# Side-chain replacements in a minibinder against PhnG

The target is the phosphonate C-P lyase system protein PhnG from Streptomyces.

Target sequence: MVTLTRERRCELLAAAEHEEIVPLAERLVAEGAVPGPTVVRPPETGMVVLQVREPVEESRFHLGEVLVTECAVEVAGVSGWSMREGDDRVAALAGALLDAVAAAGLPGTAEIDELCARVERRAAERDAAEWDAIRTTTVTFEELT

Starting binder sequence: NSARITKDNELIVDVDSDDEEDMEALAEEAADELARHSGPTLVIVPDPGISYSSIIRLIIKIKLLAFERRKEASN

The two are predicted to dock like this:
């Protein structure tokens, strides 16, 4: 099993589906595996602007905005952080809680690692389709899958 | 790769390489700018060929580093 860095865990949790990440977090909380949680930064949705630079004249053009939701918590004195695309505040909170649990080495870390492994496998299968389905106007950003 | 603040309080992040080492260096530069300025708008400007997944990963790198730096600064 490859050891996940904090950063890689955050990336994989960000890509997890709501229907995977929220039930896991709820179950761990219900089992008492998330001791004394504190919300440091409540889930907050913001945006990141995406532009492209035209190569001939080097002008910048607005391509769009990416909505992101960021959340930070502490569990047993250990920080958890998440950011995910979209406005799903509940999934962002779940991601931050799971990140904190894994960072603290608490019971449940193995299940979090399994979730991340599923996400990584799924992402490899969906790279080309994701570009086509999500960004109808920007099919040229990604190298072929 | 470069990160700079404009007069309109935009952090412009130009991405011309998605090599992991280059992306890490860019993220550190951008997170430094976020820490020095109050609430800039993050603007990502990728060259052709930079994947959307690389862009999302870059945003995560930047914001995670900024979060960690703010936490350290408050101690």
């Amino acid at each position: 099993m490859v050891t996940l860095t904090r950063e890689r865990r955050c990336e994989l949790l960000a890509a997890a589906e709501h229907e995977e990440i929220v039930p896991l977090a709820e179950r761990l909380v219900a089992e008492g595996a998330v001791p004394g949680p504190t919300v440091v930064r409540p889930p907050e949705t913001g945006m990141v602007v995406l532009q492209v630079r035209e190569p001939v004249e080097e002008s910048r053009f607005h391509l769009g905005e990416v909505l992101v939701t960021e959340c930070a918590v502490e569990v047993a004195g250990v920080s958890g952080w998440s950011m995910r695309e979209g406005d799903d505040r509940v999934a962002a909170l779940a991601g931050a809680l799971l990140d904190a649990v894994a960072a603290a080495g608490l019971p449940g870390t193995a299940e979090i690692d399994e979730l991340c492994a599923r996400v990584e496998r799924r992402a490899a299968e969906r790279d080309a389709a994701e570009w086509d389905a999500i960004r109808t106007t920007t099919v040229t950003f990604e190298e072929l899958t | 790769n470069s990160a700079r603040i404009t007069k309109d309080n935009e952090l412009i992040v130009d991405v011309d390489s998605d090599d992991e080492e280059d992306m890490e260096a860019l993220a550190e530069e951008a997170a430094d700018e976020l820490a020095r300025h109050s609430g800039p708008t993050l603007v990502i400007v990728p060259d052709p060929g930079i994947s959307y997944s690389s862009i999302i990963r870059l945003i995560i790198k930047i914001k995670l580093l900024a979060f960690e730096r703010r936490k350290e600064a408050s101690n």

Every structure and binding outcome described here comes from prediction, and nothing has been measured.

## Lys63 to Asn and Lys71 to Glu

Replacing Lys63 with Asn and Lys71 with Glu, both in the binder's second helix, is predicted to improve binding. Asn63 rests against target Trp81 and Met83, as the lysine did, and Glu71 preserves a hydrogen bond to target Ser79. Binder Ile59 loses contact with Met83. The largely hydrophobic patch may prefer an uncharged neighbor, but the contacts do not explain the gain. This variant becomes the running best.

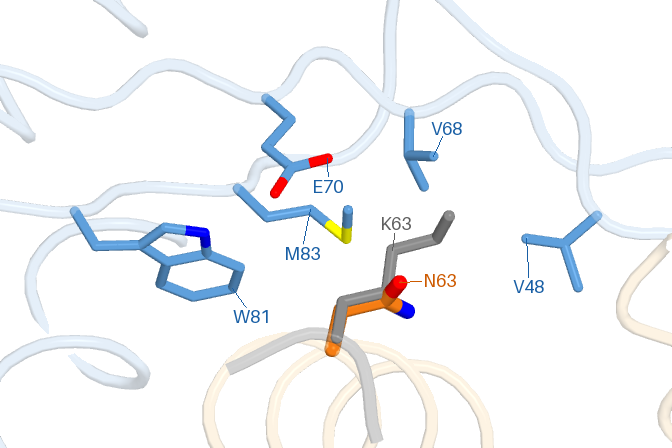
Lys63 to Asn near target Val48, Trp81 and Met83, with the old side chain gray, the new one orange and target residues blue. Each close-up shows one of several predicted models, with close polar atoms joined by dashes; some don't hold up in repeat predictions, and the text doesn't count them.

## Pro46 to His and Ile55 to Phe

With His for Pro46 in the third strand and Phe for Ile55 in the second helix, the binder is predicted to bind worse. Unlike proline, histidine has a backbone NH to donate, and His46 forms backbone hydrogen bonds with target Gln51 and Arg53. Phe55 packs more fully against target Leu50. However, binder Val45 loses target Val52, and binder Arg57 loses its salt bridge to target Glu11. New contacts need not add up to a better interface, and both replacements are dropped.

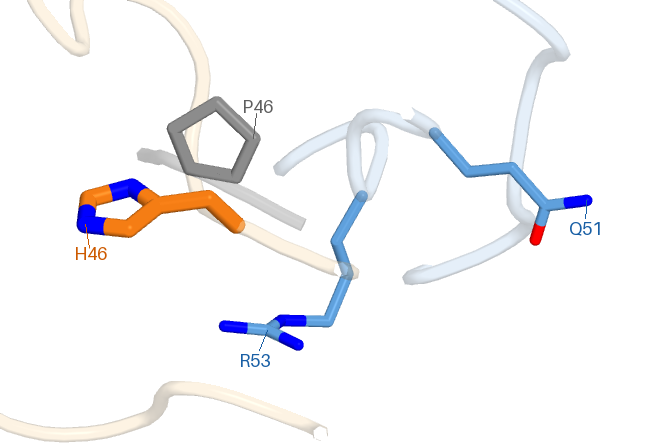
Pro46 to His, with target Gln51 and Arg53.

## Glu24 to Arg and Leu42 to Thr

Changing Glu24 to Arg in the first helix and Leu42 to Thr in the third strand leaves predicted binding about the same. Arg24 removes a like-charge approach to target Glu7 but finds no steady partner. Thr42 retains leucine's packing on target Val48 and its backbone hydrogen bond with Val49, so a smaller side chain appears adequate here. The running best stands.

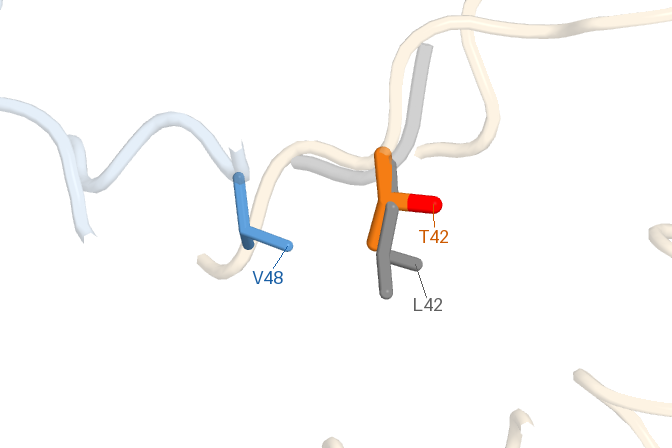
Leu42 to Thr beside target Val48.

## Glu24 to Lys and Leu65 to Tyr

The variant combining Glu24 to Lys with Leu65 to Tyr is predicted to bind better. Leu65, in the second helix, had no steady target contact, whereas tyrosine both lies against target Glu7 and hydrogen-bonds to it. Lys24 only grazes Glu7, but it removes an acid from that residue's vicinity, although binder Glu20 now sits near target Glu7 and Glu11. Either replacement could suit this acidic helix, and their contributions cannot be separated. Both join Asn63 and Glu71 in the running best.

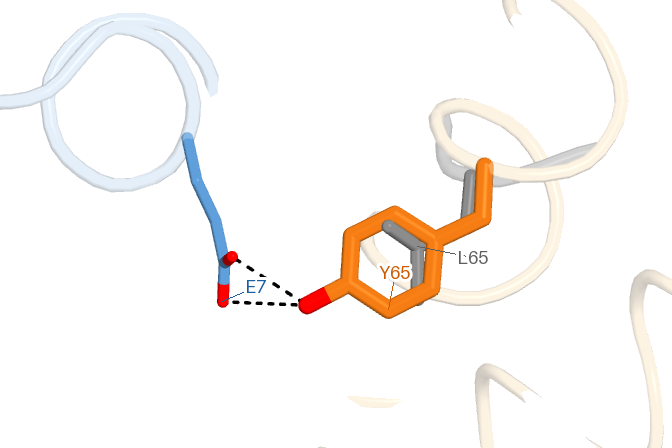
Leu65 to Tyr beside target Glu7.

## Ser53 to Pro and Ser74 to Ala

Predicted binding hardly changes when Ser53 becomes Pro and Ser74 becomes Ala. Neither of these second-helix positions holds a steady contact with the target before or after, which probably accounts for the indifference. Neither replacement is kept.

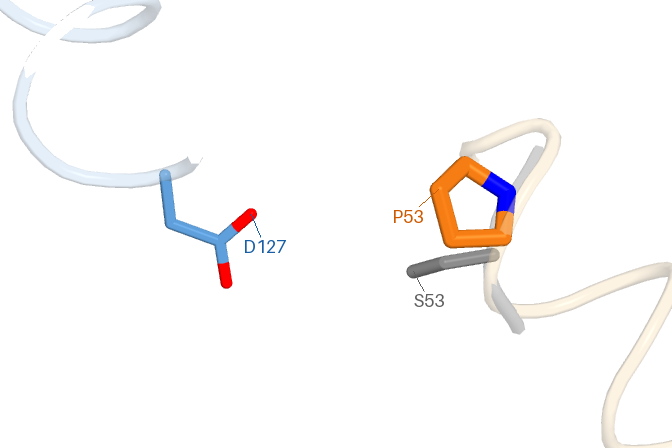
Ser53 to Pro, with target Asp127.

## Ile44 to Tyr and Ser53 to Glu

Together, Ile44 to Tyr and Ser53 to Glu are predicted to impair binding severely. Ile44 lies in the binder's third strand, which pairs with a target strand through backbone hydrogen bonds to Val49 and Gln51. Tyrosine retains these bonds but packs against target Val48 instead of Leu50. Glu53, like serine, makes no steady contact. The large ring may fit poorly where a branched aliphatic group sat, though an effect of the added charge cannot be excluded. The variant is discarded.

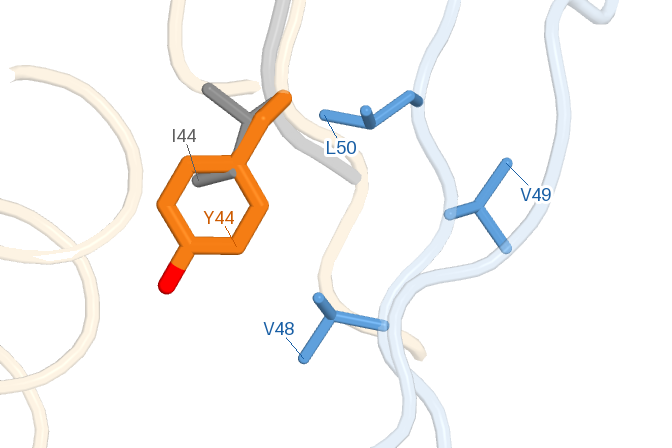
Ile44 to Tyr, with target Val48, Val49 and Leu50.

## Ser53 to Pro and Lys61 to Leu

Pairing Ser53 to Pro with Lys61 to Leu is predicted to have little effect on binding. In the running best, second-helix Lys61 forms salt bridges with target Glu7 and Glu11. Leucine exchanges them for packing against Glu7, while Pro53 remains without a steady partner. Binder Glu20 also loses its proximity to both acids, which may offset the missing bridges. The running best is unchanged.

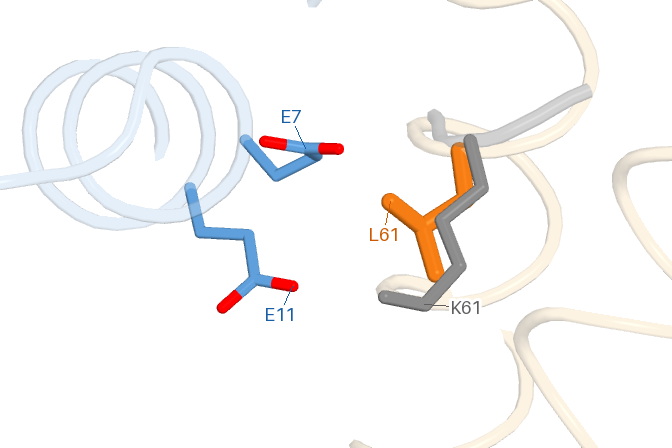
Lys61 to Leu, with target Glu7 and Glu11.

## His37 to Asn and Ser53 to Pro

A variant carrying Asn for His37 and Pro for Ser53 is predicted to bind about as well as the running best. Position 37 lies in a binder loop, and neither position engages the target steadily with either side chain. The pair is set aside.

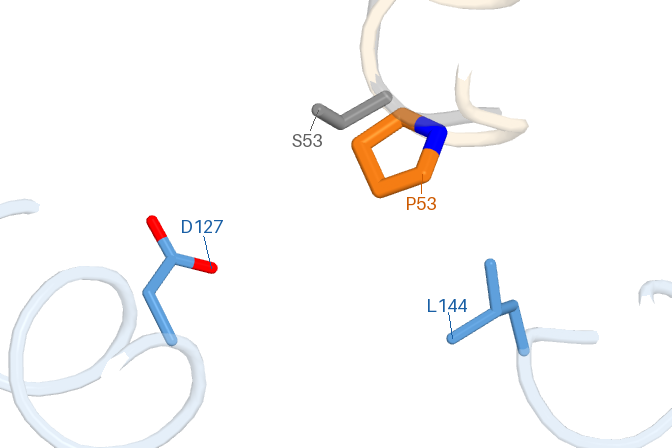
Ser53 to Pro, with target Asp127 and Leu144.

## Glu20 to Pro and Lys61 to Leu

Glu20 to Pro, in the first helix, and Lys61 to Leu together leave predicted binding essentially level. Proline removes a negative charge near target Glu7 and Glu11, while Leu61 again trades two salt bridges for packing on Glu7. Binder Arg57 loses its bridge to Glu11 too, and binder Ile60 exchanges contact with Glu11 for target Met83. Relieved repulsion may balance lost attraction. Neither replacement is adopted.

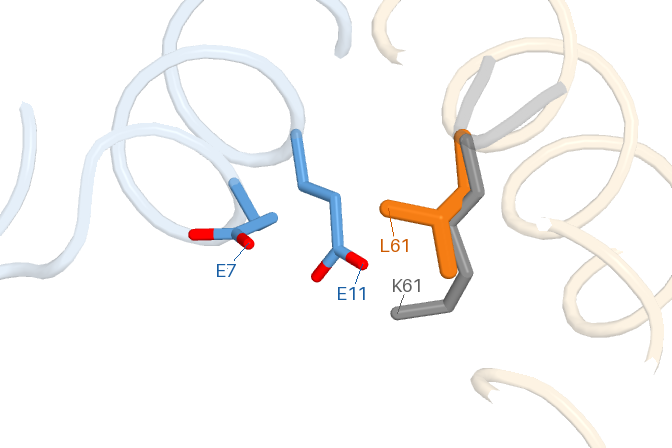
Lys61 to Leu beside target Glu7 and Glu11.

## Ile44 to Thr and Ile56 to Arg

Substituting Thr for Ile44 and Arg for Ile56 is predicted to diminish binding drastically. The modelled complex has no reliable arrangement, so new contacts cannot be assigned. Previously, Ile44 packed against target Leu50, and second-helix Ile56 lightly touched target Val66 and Glu85. A smaller polar residue and a long charged one may both disturb hydrophobic packing, but neither can be blamed alone. Both isoleucines stay.

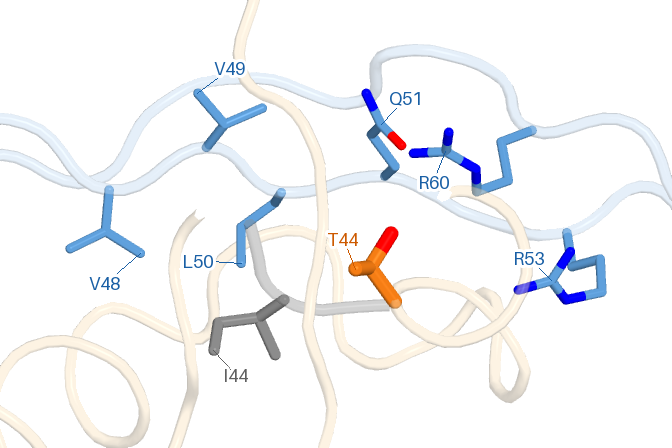
Ile44 to Thr, laid onto the earlier design's pose, with target Val48, Val49, Leu50 and Gln51.

## Leu64 to Glu and Glu68 to Tyr

The second-helix replacements Leu64 to Glu and Glu68 to Tyr are predicted to impair binding. Leu64 packed against target Glu7 and Trp81, and glutamate keeps only the tryptophan contact. Tyr68 also reaches Trp81, but exchanges a salt bridge to target Arg6 for a hydrogen bond. Binder Arg57 and Ile60 no longer pack on target Glu11. An acid in leucine's place and the lost ion pair are both plausible costs, and the running best stands.

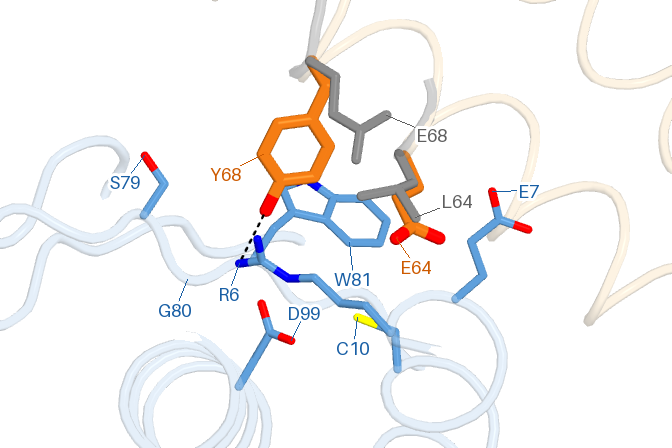
Leu64 to Glu and Glu68 to Tyr, with target Arg6, Glu7 and Trp81.

## Glu20 to Arg and Leu64 to Asp

When Glu20 becomes Arg and Leu64 becomes Asp, the binder is predicted to bind far worse. Arg20 removes a repulsion from target Glu7 and Glu11 without gaining a steady partner. Asp64 touches target Trp81 and forms a salt bridge with Arg6, but loses leucine's packing on Glu7. Binder Arg57 also gives up its hold on Glu11. Both variants with an acid at position 64 fare badly, suggesting a preference for a hydrophobic group, although each includes another replacement. This one is also rejected.

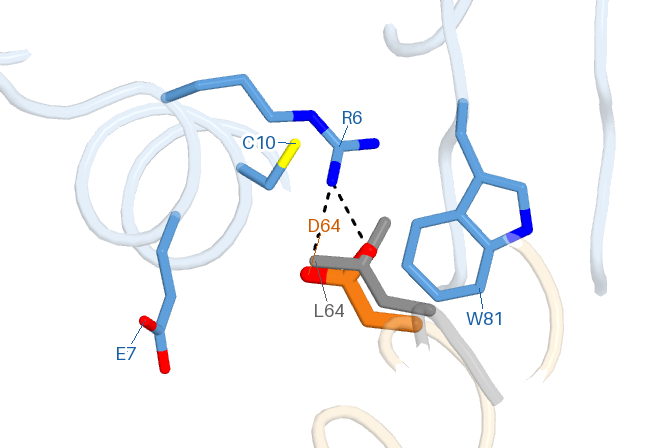
Leu64 to Asp, with target Arg6, Glu7, Cys10 and Trp81.

## Asp19 to Glu and Ser53 to Pro

Little change in binding is predicted for Asp19 to Glu, in a binder loop, combined with Ser53 to Pro. Neither position has a steady target contact in either design. The salt bridge from binder Arg57 to target Glu11 disappears without evident cost. The running best is retained.

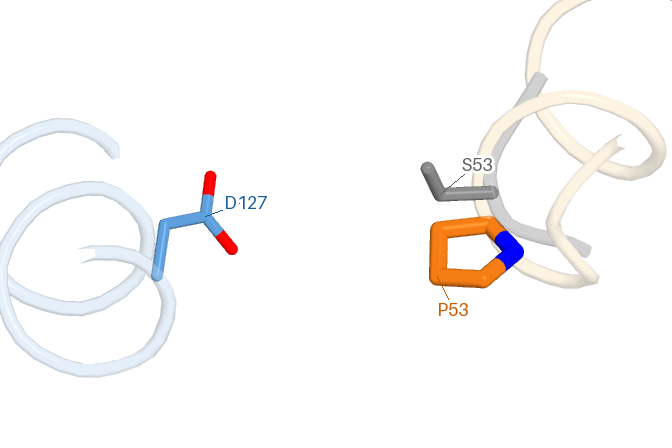
Ser53 to Pro, shown with target Asp127.

## Arg36 to Lys and Ser53 to Pro

Arg36 to Lys, in the first helix, together with Ser53 to Pro is predicted neither to boost nor to diminish binding appreciably. The charge is conserved, and both positions remain without steady target partners. Binder Arg57 again loses its bridge to target Glu11, suggesting that this ion pair is dispensable. The replacements are not carried forward.

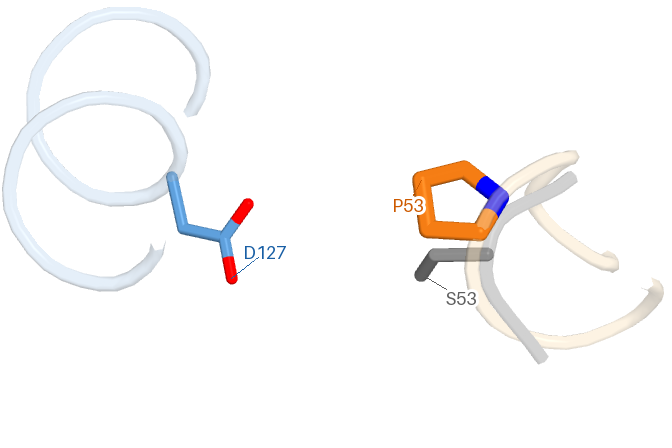
Ser53 to Pro and the target's Asp127.

## Lys24 to Gln and Asn63 to Tyr

With Lys24 changed to Gln and Asn63 to Tyr, predicted binding stays much the same. Gln24 gives up a marginal contact with target Glu7, while Tyr63 lies against target Trp81 and Met83 just as asparagine did. Position 63 seems to accept uncharged side chains of quite different sizes. Lys24 and Asn63 remain.

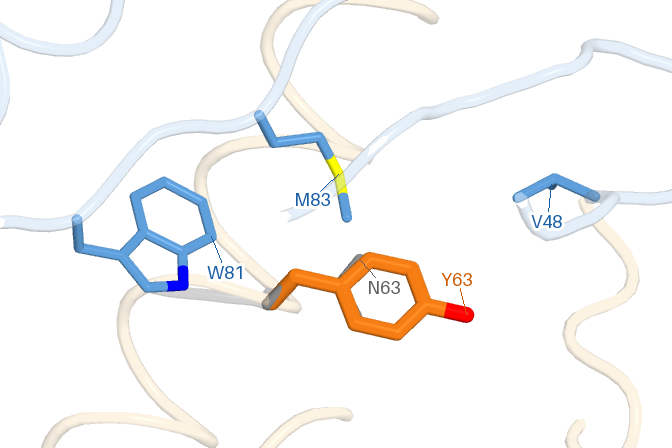
Asn63 to Tyr, with target Val48, Trp81 and Met83.

## Arg4 to Tyr and Tyr52 to Phe

Exchanging Arg4 for Tyr and Tyr52 for Phe is predicted to make no real difference to binding. In the first strand, Tyr4 replaces a like-charge approach to target Arg53 with a glancing contact. In the second helix, Phe52 lacks the hydroxyl that bonded to target Glu85, but still packs on that residue and adds Val66. Small gains may cancel the lost bond, and neither replacement is kept.

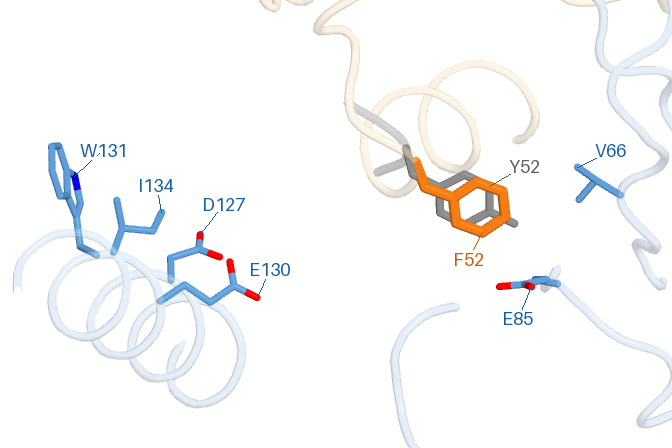
Tyr52 to Phe, with target Val66, Glu85 and Trp131.

## Leu42 to Trp and Lys61 to Arg

Leu42 to Trp with Lys61 to Arg is predicted to diminish binding sharply. Trp42 preserves the packing on target Val48 and the backbone bond with Val49. Arg61 bridges to target Glu11 but no longer to Glu7, and binder Ile44 and Ile60 alter their packing. Variants with Leu61 tolerated losing both bridges, so crowding by tryptophan at the strand junction is plausible, though unproven. The variant is dropped.

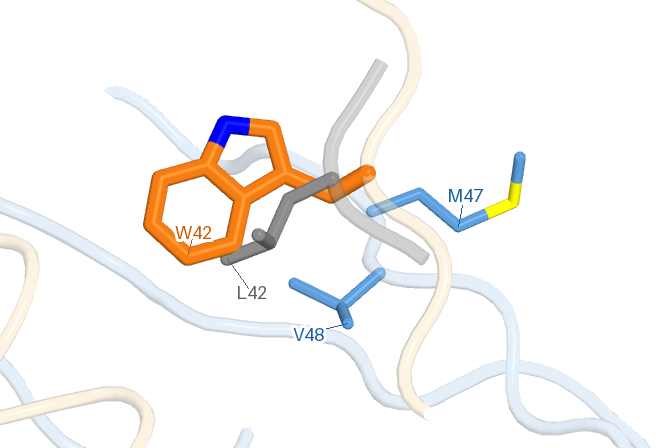
Leu42 to Trp, with target Met47 and Val48.

## Leu42 to Arg and Glu71 to Gln

The variant with Arg for Leu42 and Gln for Glu71 is predicted to bind much worse. Gln71 keeps the hydrogen bond to target Ser79. Arg42, however, leaves target Val48 to pack on Val49 and loses its backbone bond. Binder Val43 takes over both of leucine's contacts, and binder Asp14 loses its salt bridge to target Arg53. The strand pairing appears to have slipped, perhaps because a long charged side chain suits the hydrophobic junction poorly. Neither replacement is kept.

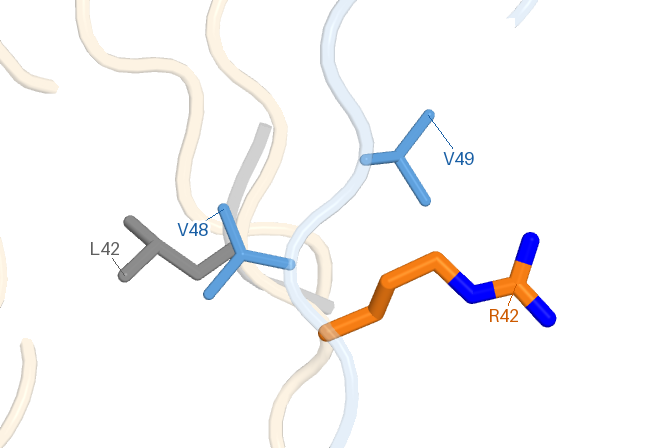
Leu42 to Arg, with target Val48 and Val49.

## The resulting design

The best design overall carries Glu24 to Lys, Lys63 to Asn, Leu65 to Tyr and Lys71 to Glu. It is predicted to bind far better than the starting binder, with a confidently modelled interface.

Final binder sequence: NSARITKDNELIVDVDSDDEEDMKALAEEAADELARHSGPTLVIVPDPGISYSSIIRLIIKINLYAFERREEASN

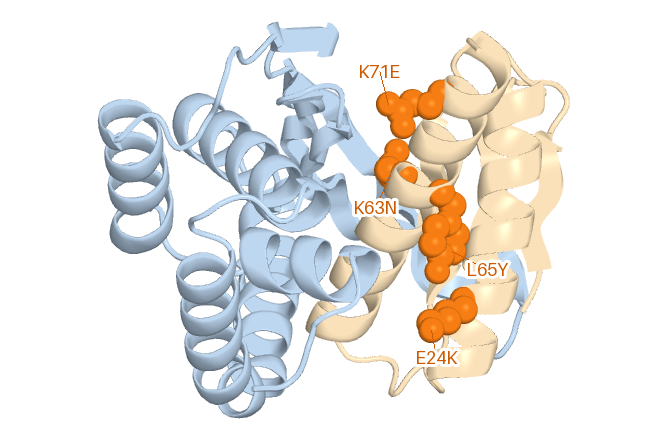
The whole final complex, with the target pale blue, the binder pale orange and side chains that differ from the start as orange spheres.

## What the target wants from a binder

The predictions favor a binder strand, residues 42 to 45, paired with target Val48 to Val52 and supported by the salt bridge from binder Asp14 to target Arg53. Position 42 suits a modest side chain, Leu or Thr, and position 44 suits Ile against target Leu50.

Along the second helix, they favor hydrophobic Ile60, Leu64 and Phe67 around target Trp81, with uncharged Asn or Tyr at position 63 and an aromatic ring at 52. At the polar margins, the best design sets Tyr65 against target Glu7, Glu68 against Arg6 and Glu71 against Ser79. Salt bridges from binder positions 57 and 61 appear less essential.

Because replacements came in pairs, individual preferences remain inferences. With that caution, the predictions argue against Trp or Arg at binder position 42, Tyr or Thr at 44, Arg at 56 and acids at 64, and against adding contacts at the expense of the existing strand packing.